Researcher: The target is a DUF7352 domain-containing protein from Actinomycetes, possibly just one domain of it.

Target sequence: MTRAIHRYEVPVDDCWHAVDLTGEIVHVDSRSMHTVEIWAIHGPGEPTRRGFRVYGTGHPIPDDAIHVGTAIPPGGQLVWHLLELPETT

Starting nanobody sequence: EVQLLESGGGEVQPGGSLRLSCAASGFTFSRSMMSWYRQAPGKQREWVSVILRSGSTYYAESVKGRFTISRDNAKNTLYLQMSSLRAEDTAVYYCAKAPYDGGKKDADDEFYWGQGTLVTVKP

Backbone model:
């Protein structure tokens, strides 16, 4: 019954990472150069396993990836883009 | 324990080249994000370059096109090839390793640092 905003992390490591989410992503940010953070509404219901990966500006992304959010870590010289692969089934 | 040891610093003339090395131990080097930072006297430490585990590289705008970061996973060594050096590149250069767990944004989220190697570009 109770809903809250929960925080999740995606490492910046050129890998896809699974995160189990029940609700909508409301913010993406980065307070360090090595990690992108997701804030999402957490509530009742079955979690969905969603796949995320961080990309830097100018690097190729998969054609079917969906942009989730963009974060600028401390120092302001890097820009991290968080992408998701949609479920196909 | 994580150990990082920089070497290769020295004095050069403007337009010169240097290659910095960082010998790493105490962790799985090939799986780590590795970075170079620098700190000029009286200034804050600033990011220079980063290399991700897959080999993706990123550079600060002030060094792009002049510096090249690379890694040799067989030797557990990080490199910074510097060319077209300028007076503003004078600084202590630090090798840095990101923490692995991807975790917290508080004080536990700090990089591991080497002791630094001095690069001086003569006026």
């Amino acid at each position: 019954m109770t809903r809250a905003i929960h925080r999740y992390e995606v490492p910046v490591d050129d890998c896809w990472h699974a995160v189990d989410l029940t609700g909508e992503i409301v913010h993406v940010d980065s307070r360090s150069m090595h990690t992108v953070e997701i804030w999402a509404i957490h509530g009742p219901g079955e979690p969905t396993r969603r796949g995320f990966r961080v990309y830097g500006t100018g690097h190729p992304i998969p054609d079917d990836a969906i942009h989730v959010g963009t974060a600028i870590p401390p120092g302001g010289q890097l820009v991290w883009h968080l992408l998701e692969l949609p479920e196909t089934t | 324990e994580v150990q990082l040891l920089e070497s290769g610093g020295g004095e050069v003339q403007p337009g010169g080249s240097l290659r910095l090395s960082c010998a790493a131990s105490g962790f799985t080097f090939s799986r780590s994000m590795m970075s170079w930072y620098r700190q000029a006297p009286g200034k804050q430490r600033e990011w220079v370059s980063v290399i991700l585990r897959s080999g993706s590289t990123y550079y600060a705008e002030s060094v792009k096109g002049r510096f090249t970061i690379s890694r040799d996973n067989a030797k557990n060594t990080l490199y910074l090839q510097m060319s077209s050096l300028r007076a503003e590149d004078t600084a202590v250069y630090y090798c840095a390793k990101a923490p692995y767990d991807g975790g917290k944004k508080d004080a536990d989220d700090e990089f591991y640092w080497g002791q630094g190697t001095l690069v001086t570009v003569k006026p």

All structures and outcomes here are predictions from a modelled interface, with nothing measured.

The first round is L52I, in the binder's CDR2. How does it fare?

Modeller: The predicted effect is neutral, so the starting design remains the template, the best design so far and the base for further swaps. Binder Leu52 rests against target Val12 and Asp14. With isoleucine, which branches closer to the backbone, the nanobody sits differently and the residue only grazes target Leu85 and Glu87. The tie therefore doesn't show that the two side chains do the same job.

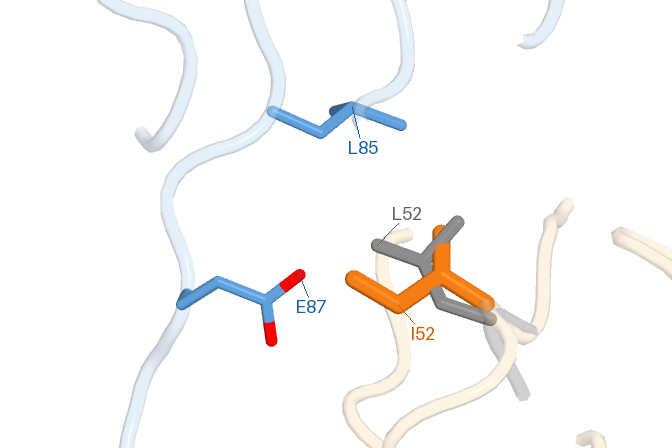
L52I near target Leu85 and Glu87, with the old binder laid onto the new pose, the old side chain gray, the new one orange and target residues blue. These views use one predicted model apiece and draw its polar contacts as dashes; the discussion ignores those that don't recur across predictions.

Researcher: What about G103K+D109Y, both in CDR3?

Modeller: That is a large predicted loss, and the binder can't be placed reliably. Its Gly103 has no lasting contact in the template, while its Asp109 hydrogen-bonds through the backbone to target His34. Tyrosine has the same backbone groups, so its bulk or the loss of a flexible glycine may be disturbing the loop.

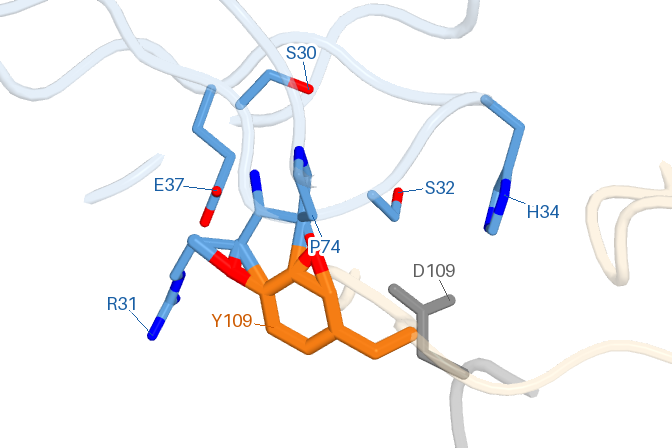
D109Y with target Arg31, Ser32, His34 and Glu37.

Researcher: And M33H+P99D+G103W+K104Y, across CDR1 and CDR3?

Modeller: It ranks far worse, with no dependable pose. In the template, binder Met33 lies against target Val12 and His34, and binder Pro99 also meets that histidine. Both nonpolar residues turn polar, while large rings arrive at binder positions 103 and 104, which had no stable contact. Any of these could contribute.

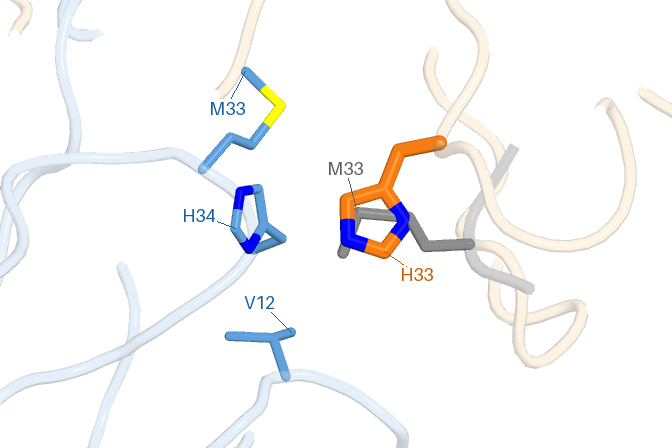
M33H with target Val12, Met33 and His34.

Researcher: What does P99G+K105Y do to CDR3?

Modeller: It is computed to be strongly unfavorable, and the docking becomes uncertain. Glycine removes the proline ring that touches target His34 and probably loosens the loop. Tyrosine replaces a binder lysine that only brushes target Thr35. This round can't separate the two effects.

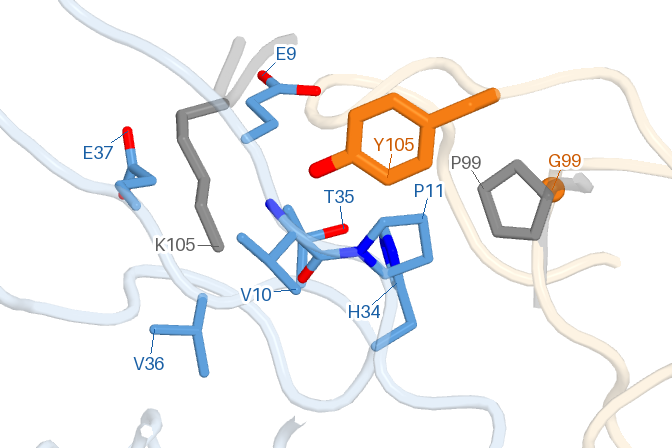
P99G+K105Y laid onto the earlier pose, near target Glu9, Pro11, His34 and Thr35.

Researcher: How about K105N alone?

Modeller: The predicted effect is negative, and no convincing complex emerges. The faint contact between binder Lys105 and target Thr35 doesn't explain that.

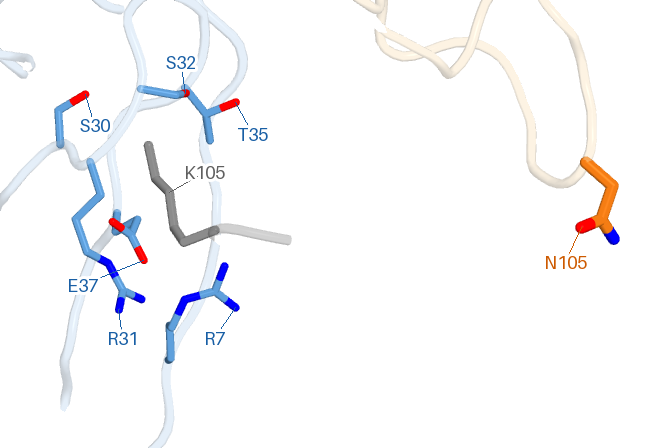
K105N laid onto the earlier pose, near target Arg7, Thr35 and Glu37.

Researcher: And K105V+F111V?

Modeller: It ranks about level, so the template stays. Binder Val105 settles against target Pro11, but shrinking binder Phe111 gives up its contact with target Met33 and His34. Elsewhere, binder Tyr100 reaches target Asp13, and the backbone of binder Ala107 hydrogen-bonds to target Glu9, although binder Asp106 brings a like charge near that glutamate. The gains and losses may cancel.

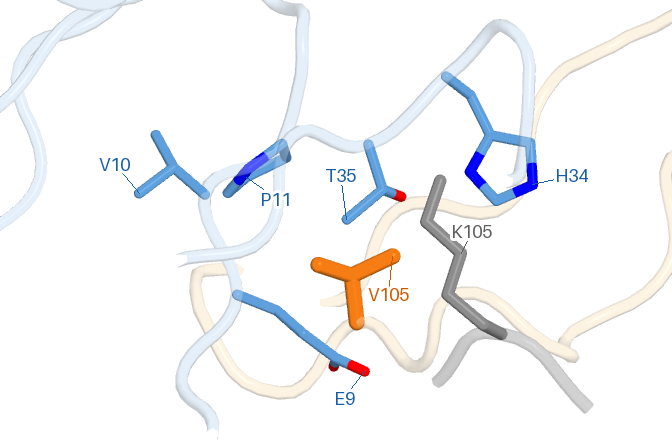
K105V near target Glu9, Pro11 and Thr35, with the old binder laid onto the new pose.

Researcher: The next round is L52R+G102Y+K104H+D109H. What happens?

Modeller: It is far inferior by the score and has no trustworthy placement. A long, charged arginine replaces the leucine beside target Val12, and histidine replaces the aspartate whose backbone bonds to target His34. Binder positions 102 and 104 have no regular partner in the template. No single swap can take the blame.

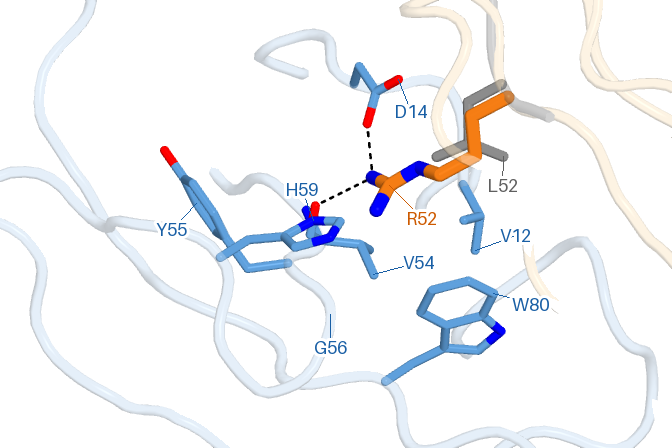
L52R with target Val12, Asp14, His59 and Trp80.

Researcher: What does P99A do by itself?

Modeller: It gives a predicted loss, and the pose becomes unreliable. Alanine offers less surface to target His34 and lacks the ring that restrains the backbone. Since this swap stands alone, it suggests that binder Pro99 matters for packing, for the shape of CDR3, or both.

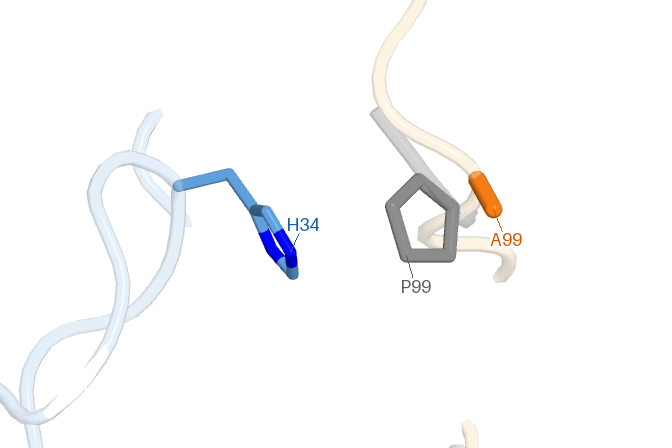
P99A beside target His34.

Researcher: Back in CDR2, how does S56R fare?

Modeller: It ranks better and becomes the template. Binder Ser56 only skims target Asp14 and His59. Arginine lies along that histidine and hydrogen-bonds to the backbone of target Gly58, so its longer reach and hydrogen-donating tip plausibly account for the gain.

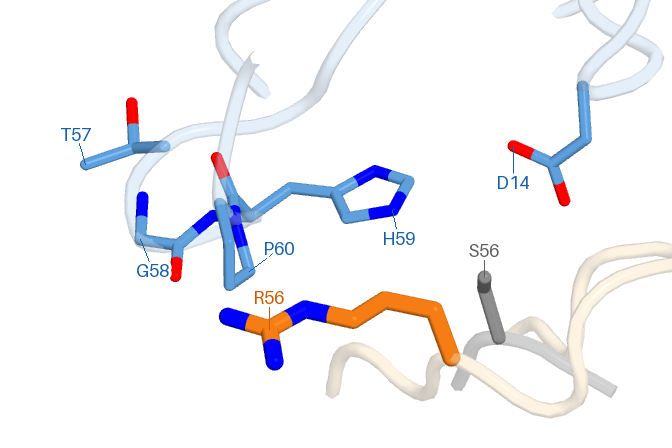
S56R with target Asp14, Gly58 and His59.

Researcher: And S54T, nearby?

Modeller: The predicted effect is neutral, and the swap isn't kept. Like serine, threonine touches and hydrogen-bonds to target Asp14, though the bond from the binder backbone goes. Binder Arg53 and Arg56 gain salt bridges to target Asp13 and Asp14 respectively, while binder Met33 leaves target Val12. New salt bridges need not add up to a better design.

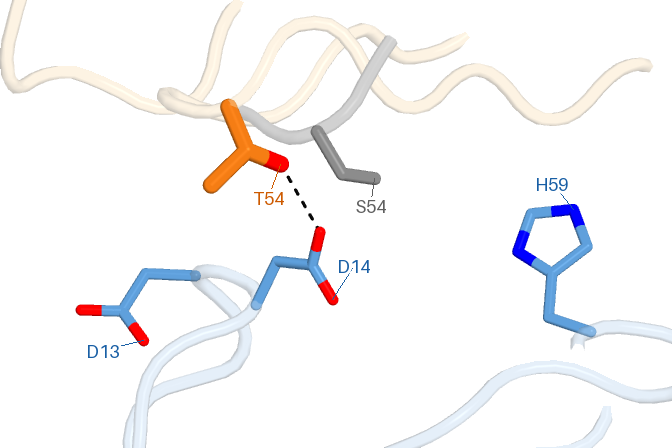
S54T with target Asp13, Asp14 and His59.

Researcher: What about L52Q?

Modeller: The predicted effect is strongly negative, with no credible docking. In this template, binder Leu52 nestles against target Asp14 and Trp80. Glutamine is similar in size but polar, and its amide is probably costly to bury beside the tryptophan ring.

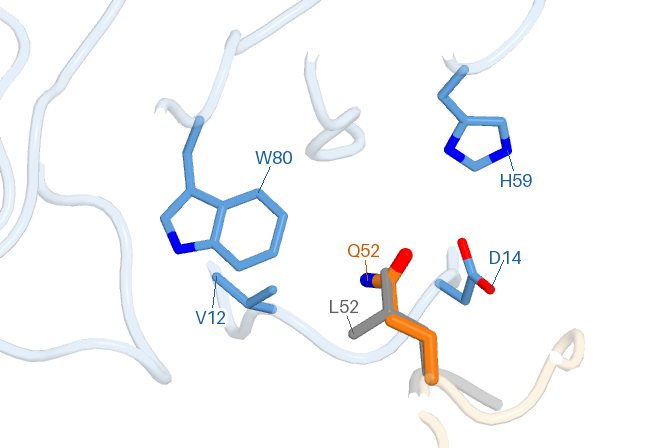
L52Q with target Val12, Asp14, His59 and Trp80.

Researcher: How does L52G+R56G+Y58A+P99E compare?

Modeller: It ranks far worse, and its position on the target is unresolved. The CDR2 swaps strip away the leucine against target Trp80, the arginine along target His59, and the tyrosine covering target Gly56, Leu78 and Trp80. CDR3 also loses its proline beside target His34. Lost packing is a likely cause, but it can't be apportioned.

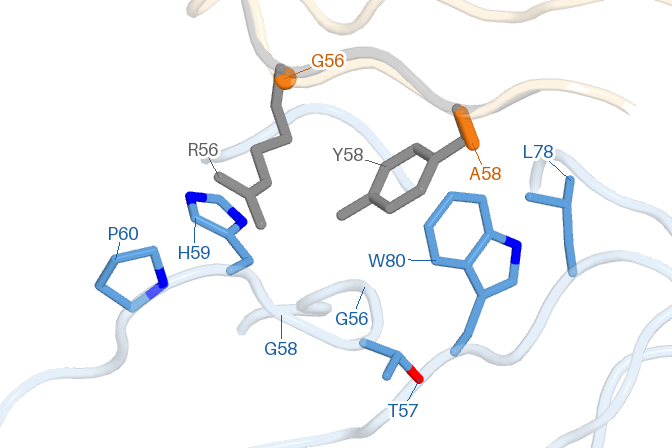
R56G+Y58A laid onto the earlier pose, near target Gly56, His59, Leu78 and Trp80.

Researcher: And L52K+S54E?

Modeller: That brings a large predicted loss, without a reliable complex. Lysine puts a charge where leucine met target Trp80. Glutamate replaces a serine that hydrogen-bonds to target Asp14, and would be expected to repel that aspartate. Either could be enough.

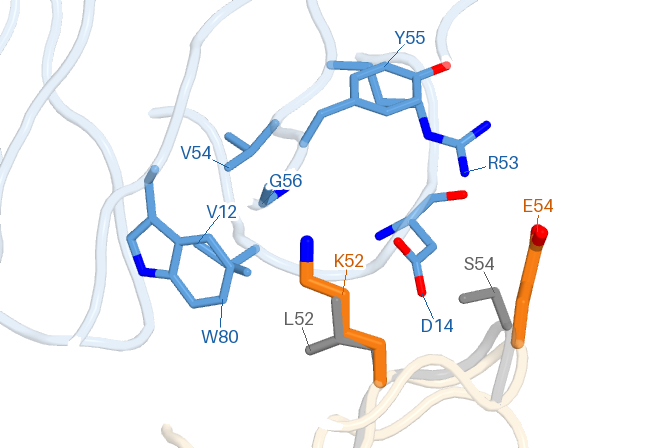
L52K+S54E laid onto the earlier pose, near target Val12, Asp14 and Trp80.

Researcher: Y58H trades one ring for another. What is the result?

Modeller: It is computed to be highly unfavorable, and no clear pose remains. Binder Tyr58 spreads over target Gly56, Leu78 and Trp80. Histidine is smaller and more polar, so it probably covers this largely nonpolar patch poorly.

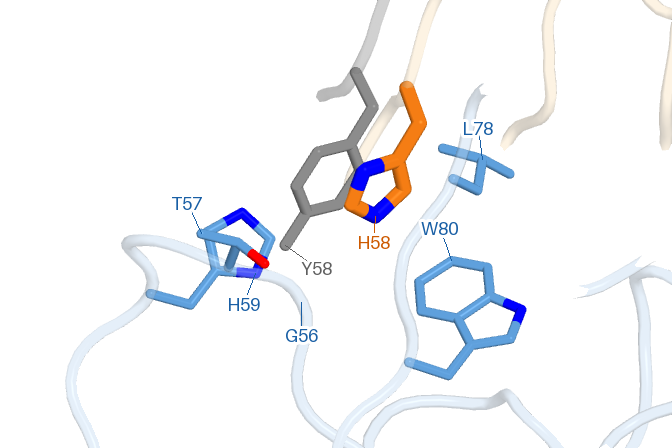
Y58H with target Gly56, His59, Leu78 and Trp80.

Researcher: What about Y100W+E110D, in CDR3?

Modeller: The pair is a predicted gain, and both swaps enter the template. Binder Tyr100 touches target Pro11 and His34 and hydrogen-bonds to target Thr35. Tryptophan keeps those interactions, extends its packing to target Glu9 and Thr35, and adds hydrogen bonding to target His34, including its backbone. Binder position 110 makes no lasting contact either way, so the broader ring is the likelier contributor, though it isn't isolated.

CDR2 adjusts too. Binder Arg53 and Arg56 form salt bridges with target Asp13 and Asp14, while the latter loses its contact with binder Leu52 and its bond to the backbone of binder Ser54.

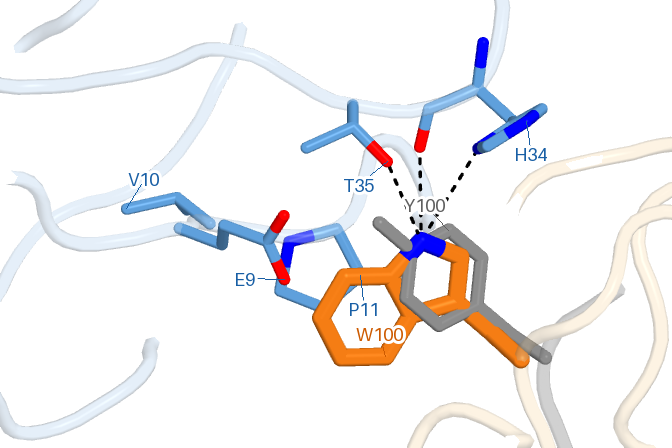
Y100W with target Glu9, Pro11, His34 and Thr35.

Researcher: The next round is S54G+R56S+A98G+D106T. How does it fare?

Modeller: It is superior by the score, and all four swaps carry forward. Binder Gly54 gives up serine's bond to target Asp14 for a backbone-to-backbone hydrogen bond with target Asp13. Binder position 56, serine again, loses its salt bridge and its hold on target His59, but bonds to target Asp14 through both backbone and side chain. The backbone of binder Gly55 joins in, and binder Leu52 now touches both aspartates.

In CDR3, A98G removes a contact with target His34, binder Trp100 loses its bond to that histidine's side chain, and binder position 106 still has no firm contact. Glycine may let CDR2 wrap around the aspartates, which would explain why serine suits position 56 now although arginine ranked better earlier. That remains an inference, since the swaps come together.

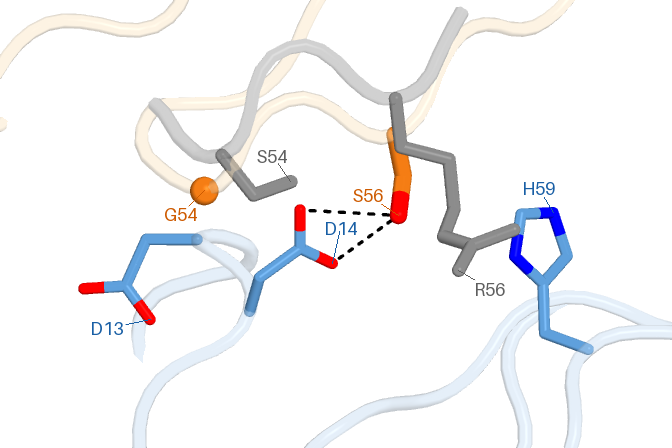
S54G+R56S with target Asp13, Asp14 and His59.

Researcher: And L52F+K105R?

Modeller: It ranks worse than the new template. Binder Phe52 still touches target Val12 and Asp13 but trades target Asp14 for Trp80, and binder Met33 loses target Val12. Binder Arg105 keeps the salt bridge that lysine now makes with target Glu9. That hints at crowding by the phenyl ring, without clearing the arginine.

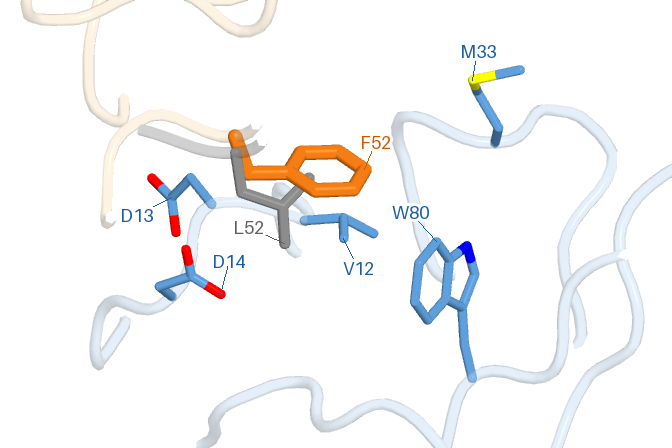
L52F with target Val12, Asp13, Asp14 and Trp80.

Researcher: What happens with L52F+S56G?

Modeller: The predicted loss is large, and the binder has no well-defined placement. Glycine removes the hydroxyl that bonds to target Asp14, while phenylalanine adds bulk where leucine lay along target Val12 to Asp14. The steeper drop than in the previous round suggests that binder Ser56 helps anchor this loop.

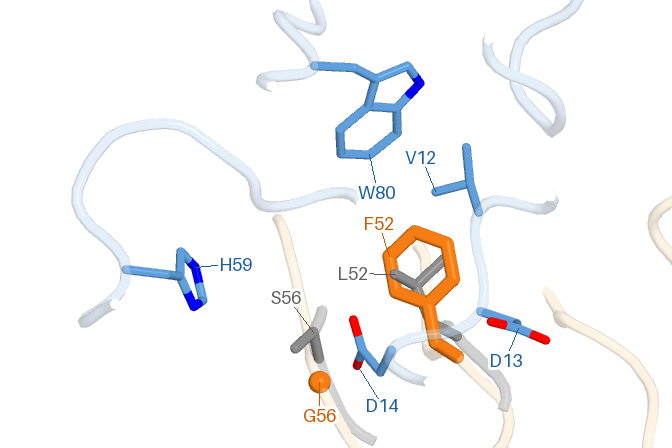
L52F+S56G with target Val12, Asp13, Asp14, His59 and Trp80.

Researcher: And G55A?

Modeller: It is essentially tied by the score, so the template keeps glycine. Binder position 55 bonds to target Asp14 through its backbone, and alanine preserves that bond, apparently with room for its methyl group.

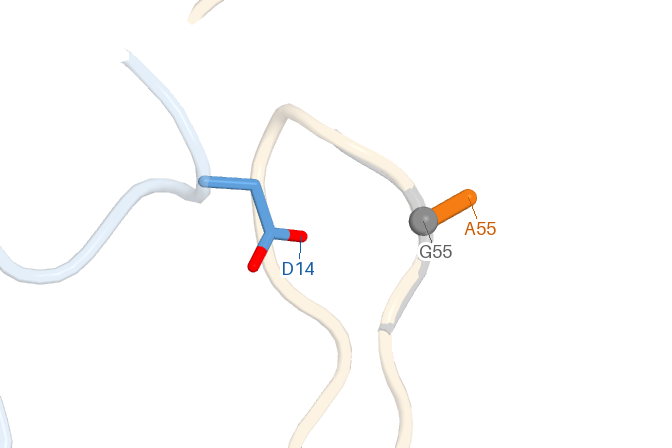
G55A beside target Asp14.

Researcher: Which design ranks best overall?

Modeller: The one from the S54G+R56S+A98G+D106T round. It ranks far better than the start, and its interface is predicted with confidence. Its net changes are S54G+A98G+Y100W+D106T+E110D, since position 56 returns to serine.

Final sequence: EVQLLESGGGEVQPGGSLRLSCAASGFTFSRSMMSWYRQAPGKQREWVSVILRGGSTYYAESVKGRFTISRDNAKNTLYLQMSSLRAEDTAVYYCAKGPWDGGKKTADDDFYWGQGTLVTVKP

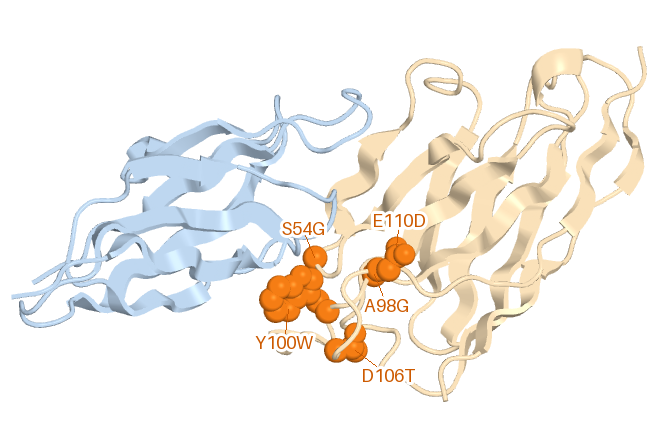
The whole final complex, with the target pale blue, the binder pale orange and side chains that differ from the start as orange spheres.

Researcher: So what does this target want from a binder?

Modeller: The predictions favor a CDR2 that combines nonpolar packing with hydrogen bonds to the target's acidic Asp13 and Asp14. That means leucine at binder position 52, and tyrosine at 58 over target Leu78 and Trp80. Binder Arg53 pairs with target Asp13, and small residues at 54 to 56 offer their backbones and a serine hydroxyl to the aspartates, with alanine tolerated at 55.

Around target His34, they favor binder Pro99 and a broad aromatic at 100, tryptophan in the best design, supported by binder Met33, Phe111 and the backbone of Asp109. Binder Lys105 supplies a positive charge for target Glu9. The framework takes part as well, with binder Trp47 and Val50 against target Met33, though no round varies them.

They disfavor glutamine at binder position 52, histidine at 58, asparagine at 105 and replacing the proline at 99. Charged or bulky residues at 52, an acid at 54, glycine at 56 and rings at 109 also look best avoided, although that evidence comes only from combined swaps.